# Editing a nanobody against a putative amidase

The surface this nanobody covered in its models was a patchwork of helix, loops and short strands, with aromatic side chains set among charged ones. It belongs to a putative amidase domain-containing protein from Eubacteriales. All structures and effects on binding here were computed, and none was tested experimentally.

Target sequence: MLKTYPYNREKAAVYAKKWAFERNPRYMRFDGIGGDCTSFVSQCLFSGGAVMNYARDVGWYYNSPTDRAAAWSGVPYLYNFLTRNRSVGPFAEQTEADGIETGDLIQLGDAAGRWYHSLFVSGFEGSDPLVTTHTFDAFARPLSSYTFSFVRYLHIIAVRNW

Starting nanobody: QVQLVESGGGVVQAGGSLRLSCAASGSTFTIYAMAWYRQAPGNVRRLVAAINTDTGRTNYEDSVRGRFTISRDNAENTVSLQMNSLKPEDTAIYYCNVVYARPPSVFLTRSWGQGTQVTVSS

Structure prediction before any mutation:
Amino acid sequence: MLKTYPYNREKAAVYAKKWAFERNPRYMRFDGIGGDCTSFVSQCLFSGGAVMNYARDVGWYYNSPTDRAAAWSGVPYLYNFLTRNRSVGPFAEQTEADGIETGDLIQLGDAAGRWYHSLFVSGFEGSDPLVTTHTFDAFARPLSSYTFSFVRYLHIIAVRNW
Amino acid sequence: QVQLVESGGGVVQAGGSLRLSCAASGSTFTIYAMAWYRQAPGNVRRLVAAINTDTGRTNYEDSVRGRFTISRDNAENTVSLQMNSLKPEDTAIYYCNVVYARPPSVFLTRSWGQGTQVTVSS
């Protein structure tokens, strides 16, 4: 029976802090080949107890540089996985700015409608999220200090596993 | 609460140098990073330089790389920004910032200084 488990926001936040300015050697570096931001936030979710989903083409997993899902490292693919996942792994809903908490994700879009950046929410200063990400590396940077055309907020609901 | 006291701003000719300093004080907090941001008129506040307090690793805005150096002074709660080869484009209010949590929480927040004006004249 597929069960729902809590996403551990504290463990995810600790992971983000530890690796904010480093690259975990267990994962390929995506700097210079599209950016490392989405793989970094996937690592944060995984540290928070998220379970990999090995569904071919539409899953969310990382075994090696050559055996990984697009959703692990790609901004729009992660969004699609999280918001559509009815099976094993993390799942999320898109919400408003006031519906997110530490451990949730934010994504940024440009004027051409391209979603190009994934950000991990590490905390808040008032209502301003403080985000941690790679490429370019940031630790607890205020969202208000970014320039972007579009923003979306992903509230991680929980994790499913058998 | 974390209190921040900045110093070292002023007016300088292009090509000159300034050193900004910032001291953080207060109780019952753990500081994870210290940073300098700047804000020019009509613009958003932008990161200039940051330093991780655990590892000493630094990060710089591209336009200041090689000219500015962020460092922690002898006390772990003091951060400095050495600004060399200053340009008129560096004119801004500079804000000290810390990232911290109140134990036992690991969730982060920030505190800001009041800002110090740096003006670079040609």
């Amino acid at each position: 029976m597929l069960k729902t488990y809590p996403y551990n926001r504290e463990k995810a936040a600790v992971y983000a802090k530890k690796w904010a300015f480093e690259r975990n050697p267990r994962y390929m570096r995506f700097d210079g080949i599209g950016g490392d931001c989405t793989s970094f936030v996937s690592q944060c979710l995984f540290s928070g107890g998220a379970v990999m989903n090995y569904a071919r083409d539409v899953g969310w997993y990382y075994n090696s540089p050559t055996d990984r899902a697009a959703a692990w490292s790609g901004v729009p693919y992660l969004y699609n996985f999280l918001t559509r996942n009815r099976s094993v792994g993390p799942f999320a809903e898109q919400t408003e700015a006031d519906g997110i908490e530490t451990g949730d994700l934010i994504q940024l879009g440009d004027a051409a409608g391209r979603w190009y950046h994934s950000l991990f929410v590490s905390g808040f200063e008032g209502s301003d999220p403080l985000v941690t990400t790679h490429t370019f590396d940031a630790f607890a940077r205020p969202l208000s200090s970014y320039t972007f055309s579009f923003v979306r907020y992903l509230h991680i609901i929980a994790v499913r596993n058998w | 609460q974390v209190q921040l006291v900045e110093s070292g701003g002023g007016v300088v000719q292009a090509g000159g140098s300034l050193r900004l300093s910032c001291a953080a004080s207060g109780s019952t907090f753990t500081i994870y990073a210290m940073a300098w941001y700047r804000q020019a008129p009509g613009n958003v506040r932008r990161l200039v330089a940051a330093i991780n307090t655990d590892t000493g690793r630094t990060n710089y805005e591209d336009s200041v790389r090689g000219r500015f150096t962020i460092s922690r002074d002898n006390a772990e709660n003091t951060v400095s920004l050495q600004m060399n080869s200053l340009k008129p484009e560096d004119t801004a209010i500079y804000y000290c910032n810390v990232v911290y949590a109140r134990p036992p929480s690991v969730f982060l927040t920030r505190s800001w200084g009041q800002g110090t004006q740096v003006t670079v004249s040609s």

Residues are numbered sequentially along each chain, without an antibody numbering scheme. At the start, the binder's CDR1 lay against target K17 and F139, its CDR2 reached F21, E22 and D137, and its CDR3 stretched from the helix around E10 across the strands.

## N59→D/L108→F/R110→L

With N59→D/L108→F/R110→L, the binder was predicted to hold the target much more firmly. In CDR3, F108 kept leucine's contacts with target S122 and F139 and added K17. L110 gave up arginine's backbone hydrogen bonds but still lay against target L130 and P142, a plausible home for a nonpolar side chain, and also met E125.

In CDR2, D59 kept a hydrogen bond to the backbone of target D137 and gained contact with F136, despite bringing two negative charges together. The swaps came as a set, so none could take sole credit. All three were carried forward as the running best.

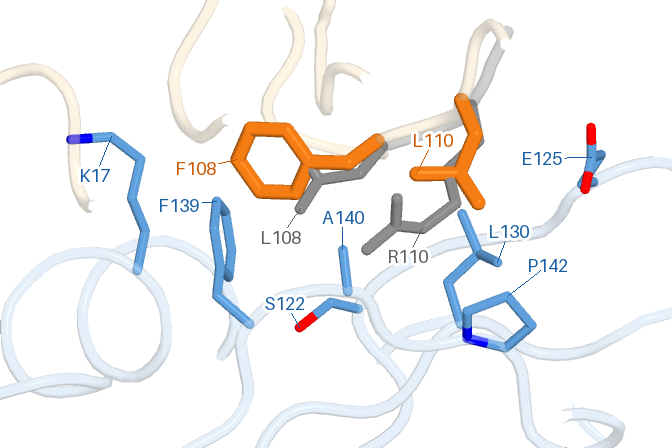
L108→F and R110→L near target S122, L130, F139 and P142, with old side chains gray, new ones orange and target residues blue. Each close-up shows one of several predicted models, with close polar atoms joined by dashes; only those that persist from model to model count as bonds in the text.

## L110→Y

The L110→Y variant's predicted affinity fell sharply. Tyrosine kept leucine's contacts with target E125, L130 and P142 and added A140. Elsewhere, however, binder D59 lost its hydrogen bond and binder E61 left target F136. The bulky ring may have shifted the whole nanobody.

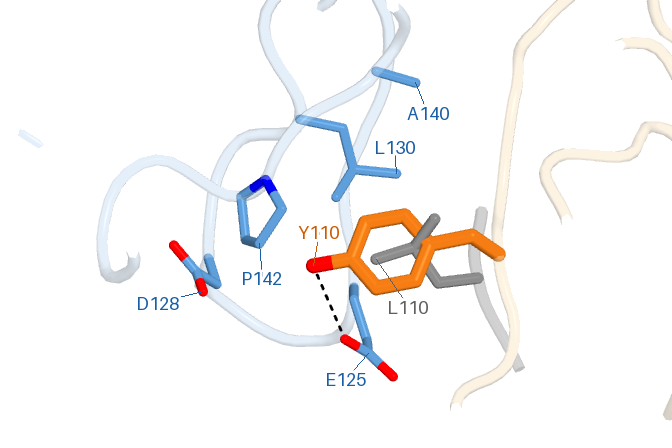
L110→Y beside target E125, L130, A140 and P142.

## D54→I

D54→I likely made the binder far looser than the running best. This CDR2 aspartate only grazed target K17, though the two had formed a salt bridge in the starting design. With isoleucine, the complex could not be modeled reliably. Losing a negative charge near the lysine may have mattered, but so light a contact did not fully explain the drop.

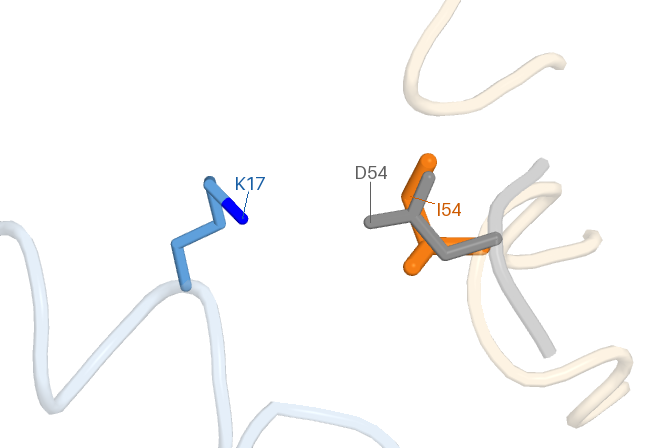
D54→I near target K17, with the variant laid onto the earlier design's pose.

## P103→R/F108→L/L110→R

Given P103→R/F108→L/L110→R, the binder was expected to bind much worse. Neither residue at CDR3 position 103 made lasting contact with the target. The other swaps restored starting residues: L108 lost target K17, while R110 regained a hydrogen bond to the backbone of A140. Framework residue Y37 also came away from target R141, P142 and S145. The damage could not be pinned on one swap, and the variant was dropped.

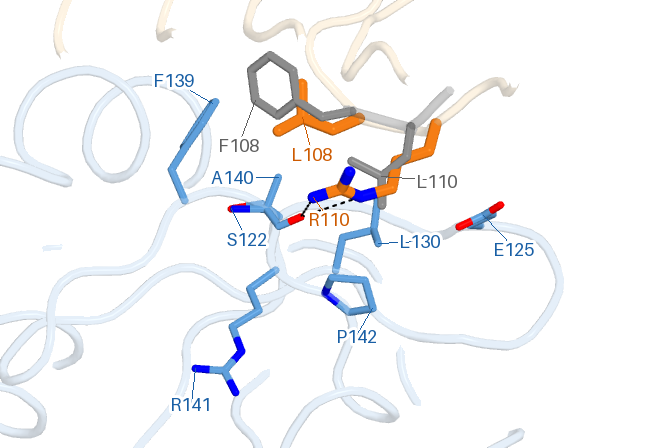
F108→L and L110→R among target S122, E125, L130, F139 and P142.

## R57→G/D59→N/F107→Y

With R57→G/D59→N/F107→Y, the modeled binder held on about as firmly as before. Glycine removed a CDR2 salt bridge to target E22. N59 kept the backbone hydrogen bond to target D137 without the charge repulsion, and Y107 touched target T102 as phenylalanine had. Either the salt bridge was worth little or gains offset its loss. The running best stayed.

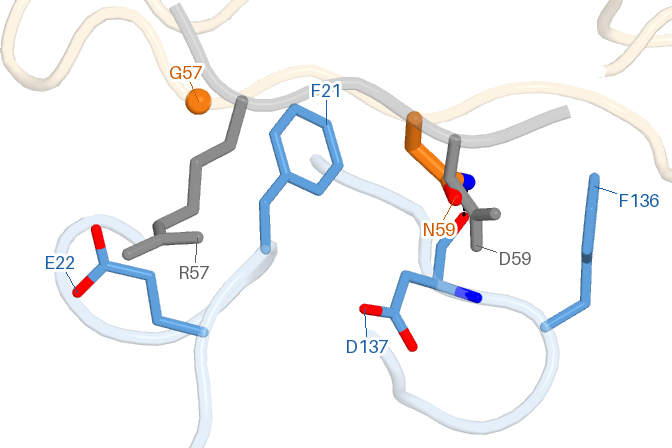
D59→N and R57→G near target F21, E22, F136 and D137.

## A33→N

The A33→N variant's computed affinity increased. This CDR1 position rested against target F139 both before and after. Asparagine is larger than alanine and may have filled the space beside the ring better, although no new contact accounted for the gain. N33 joined the running best.

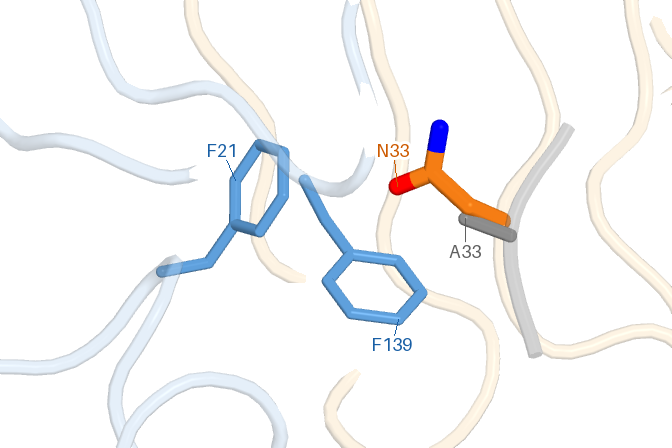
A33→N beside target F21 and F139.

## Y32→V/D59→V/L110→E

Y32→V/D59→V/L110→E likely left the binder much looser, and no dependable pose emerged. The swaps removed a CDR1 ring that had leaned on target K17, took away the side chain hydrogen-bonded to target D137, and put an acid where leucine had touched target E125 and L130. Repulsion from E125 was one plausible cause, but any of the three could have contributed.

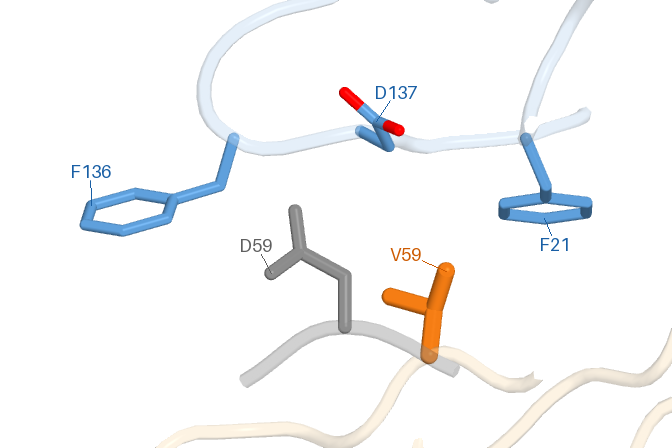
D59→V near target F21, F136 and D137.

## P103→R

With P103→R made alone, the prediction was for better binding. Neither proline nor arginine touched the target consistently, so direct contacts offered no explanation. Binder Y32 did gain contact with target F139, perhaps because replacing a rigid proline let the loops settle differently. R103 was carried forward. Its gain also suggested that the earlier variant containing it had suffered from its other swaps.

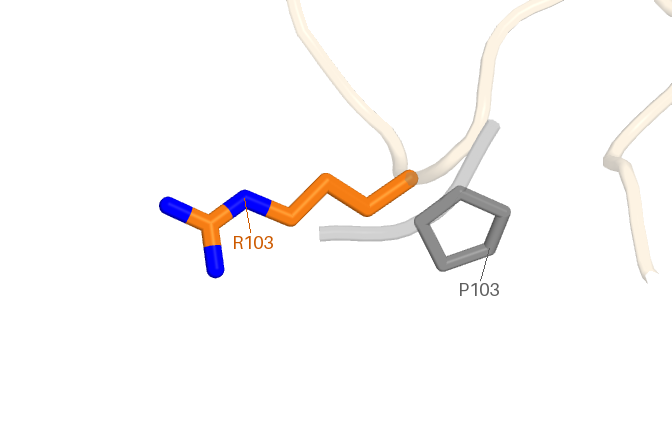
P103→R, with no target residue close enough to be drawn.

## Y32→F/N52→D/F108→V

With Y32→F/N52→D/F108→V, the predicted hold was far weaker, and the binder's placement became uncertain. Y32 had touched target K17 and F139, N52 had rested on F21, and F108 had covered S122, L130, F139 and A140. The variant lost a hydroxyl, introduced a charge beside an aromatic ring, and shortened a well-packed side chain. Their separate costs remained unknown.

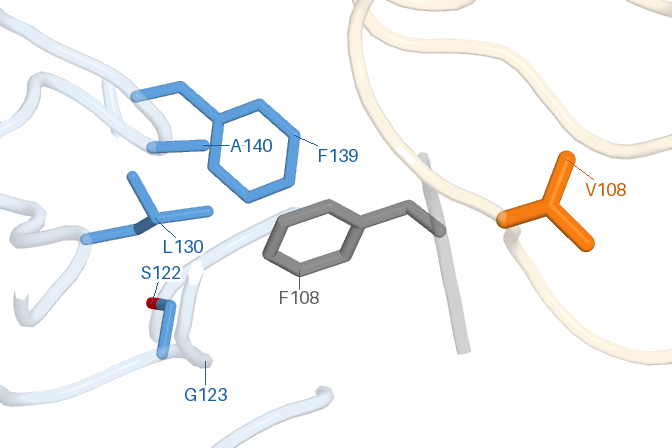
F108→V near target S122, L130, F139 and A140, with the variant laid onto the earlier design's pose.

## T55→M

The T55→M variant's modeled affinity dropped steeply. Threonine in CDR2 had only brushed target E22, whereas methionine pressed against it. A greasy side chain is a poor partner for a carboxylate, and threonine may also have supported the loop's shape. The added contact alone did not explain so large a loss.

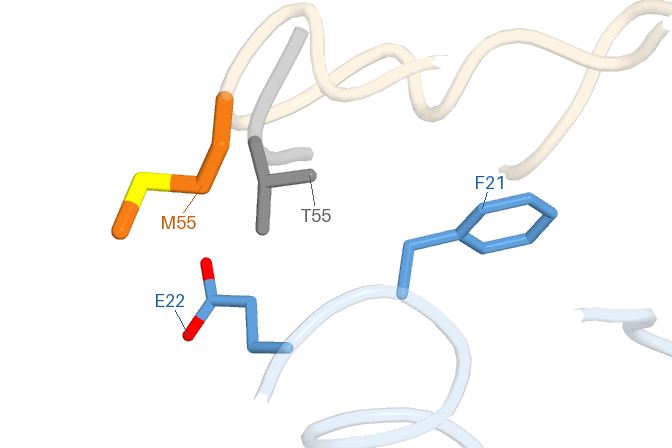
T55→M near target F21 and E22.

## L110→F

L110→F likely made for a far looser binder. Leucine had fitted against target E125 and L130, but phenylalanine yielded no trustworthy complex. Since tyrosine had also fared badly here, the trouble was probably the ring's bulk rather than tyrosine's hydroxyl.

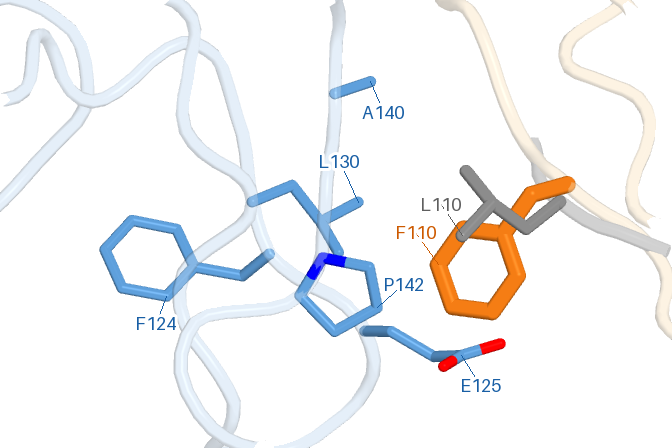
L110→F near target E125, L130 and P142, with the variant laid onto the earlier design's pose.

## L110→V

Given L110→V, the binder was expected to bind about equally well. Valine stayed against target E125 but no longer reached L130, while binder R57 regained its salt bridge with target E22. The site seemed to tolerate a smaller aliphatic side chain much better than an aromatic one. The running best kept leucine.

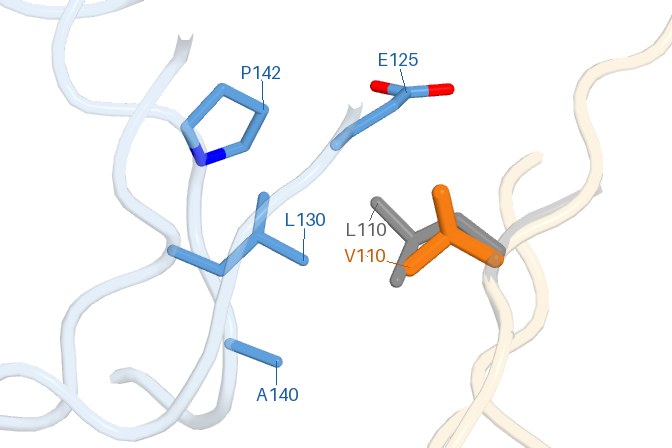
L110→V beside target E125, L130, A140 and P142.

## F108→L

With F108→L, the computed grip was essentially unchanged, and F108 stayed. Leucine still met target S122 and F139 but lost L130 and A140, so the ring's extra reach appeared dispensable. By inference, position 110 became the likelier source of both the first variant's gain and the loss when 108 and 110 reverted together, although those designs differed elsewhere.

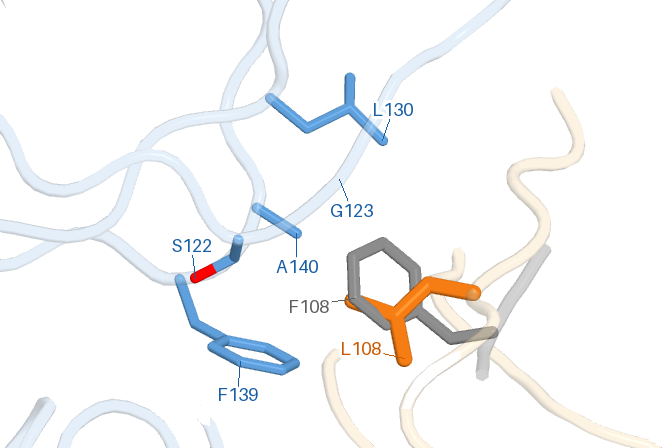
F108→L among target S122, L130, F139 and A140.

## Y32→G/N52→Q/D59→K

The Y32→G/N52→Q/D59→K variant's predicted affinity decreased. K59 turned the repulsion with target D137 into a salt bridge but lost the backbone hydrogen bond and the contact with F136. Q52 stayed on target F21 and added a hydrogen bond to the backbone of K17. Glycine, however, hardly reached target K17 and F139, and binder F108 slipped off S122 and L130. The new polar contacts apparently did not repay the lost packing.

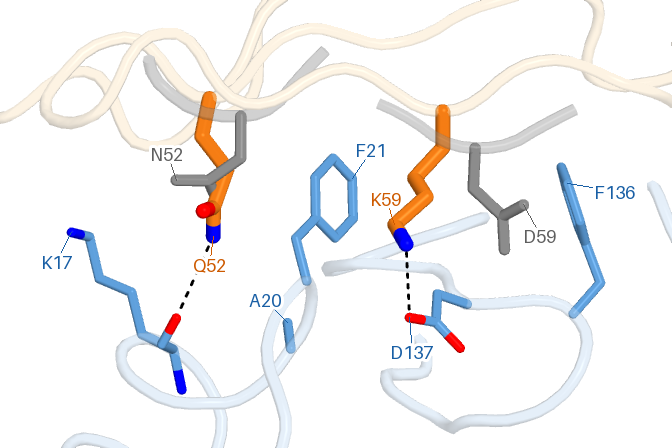
D59→K and N52→Q near target K17, F21, F136 and D137.

## R57→L/D59→A/V106→A

R57→L/D59→A/V106→A likely loosened the binder relative to the running best. L57 lay against target F21 as well as E22. A59 still touched target F136 and D137 but could not make the hydrogen bond. In CDR3, A106 only skimmed target E10, where valine had met both E10 and A13. Either shortened side chain could have contributed, but no swap was tested alone.

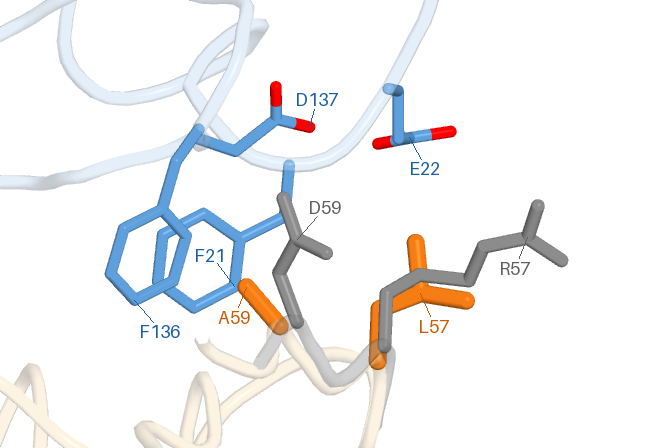
D59→A and R57→L near target F21, E22, F136 and D137.

## V99→L

Given V99→L, the binder was predicted to bind far worse. Both residues at this CDR3 position touched target F139 and A140, but the neighbors changed: binder Y32 lost target F139, and binder F108 lost S122 and L130. One extra carbon and different branching may have been enough to disturb a snug cluster.

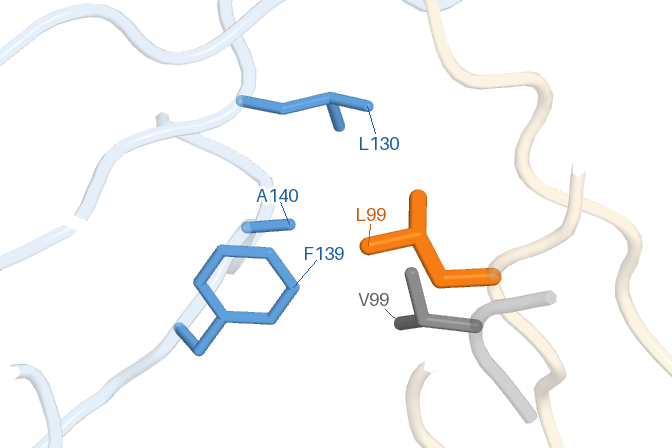
V99→L beside target L130, F139 and A140.

## The resulting design

The best design overall carried A33→N/N59→D/P103→R/L108→F/R110→L. It was predicted to bind far better than the start, with a confidently modeled interface.

Final nanobody: QVQLVESGGGVVQAGGSLRLSCAASGSTFTIYNMAWYRQAPGNVRRLVAAINTDTGRTDYEDSVRGRFTISRDNAENTVSLQMNSLKPEDTAIYYCNVVYARRPSVFFTLSWGQGTQVTVSS

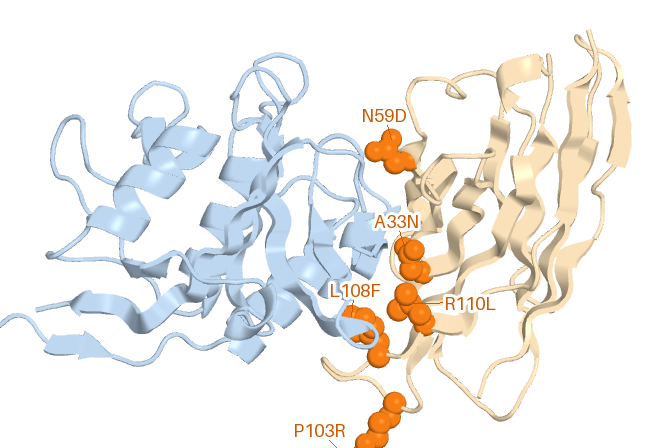
The whole final complex, with the target pale blue, the binder pale orange and side chains that differ from the start as orange spheres.

## What this target wants

The predictions favored close, uncrowded packing around target F139, A140 and L130. On the binder, that meant Y32 and N33 in CDR1, valine rather than leucine at 99, and phenylalanine or leucine at 108. Position 110 suited leucine or valine. Aromatic rings there were strongly disfavored, and charged residues fared poorly in the combinations tried.

In CDR2, the models favored retaining D54 near target K17 and T55 near E22 over larger nonpolar replacements. At 59, aspartate or asparagine could hydrogen-bond to the backbone of target D137. Variants with other residues there did worse, though all carried additional swaps. Arginine was preferred to proline at 103 despite making no steady contact.

Above all, the predictions argued against adding bulk just to gain a contact, especially where it cost the neighboring residues theirs.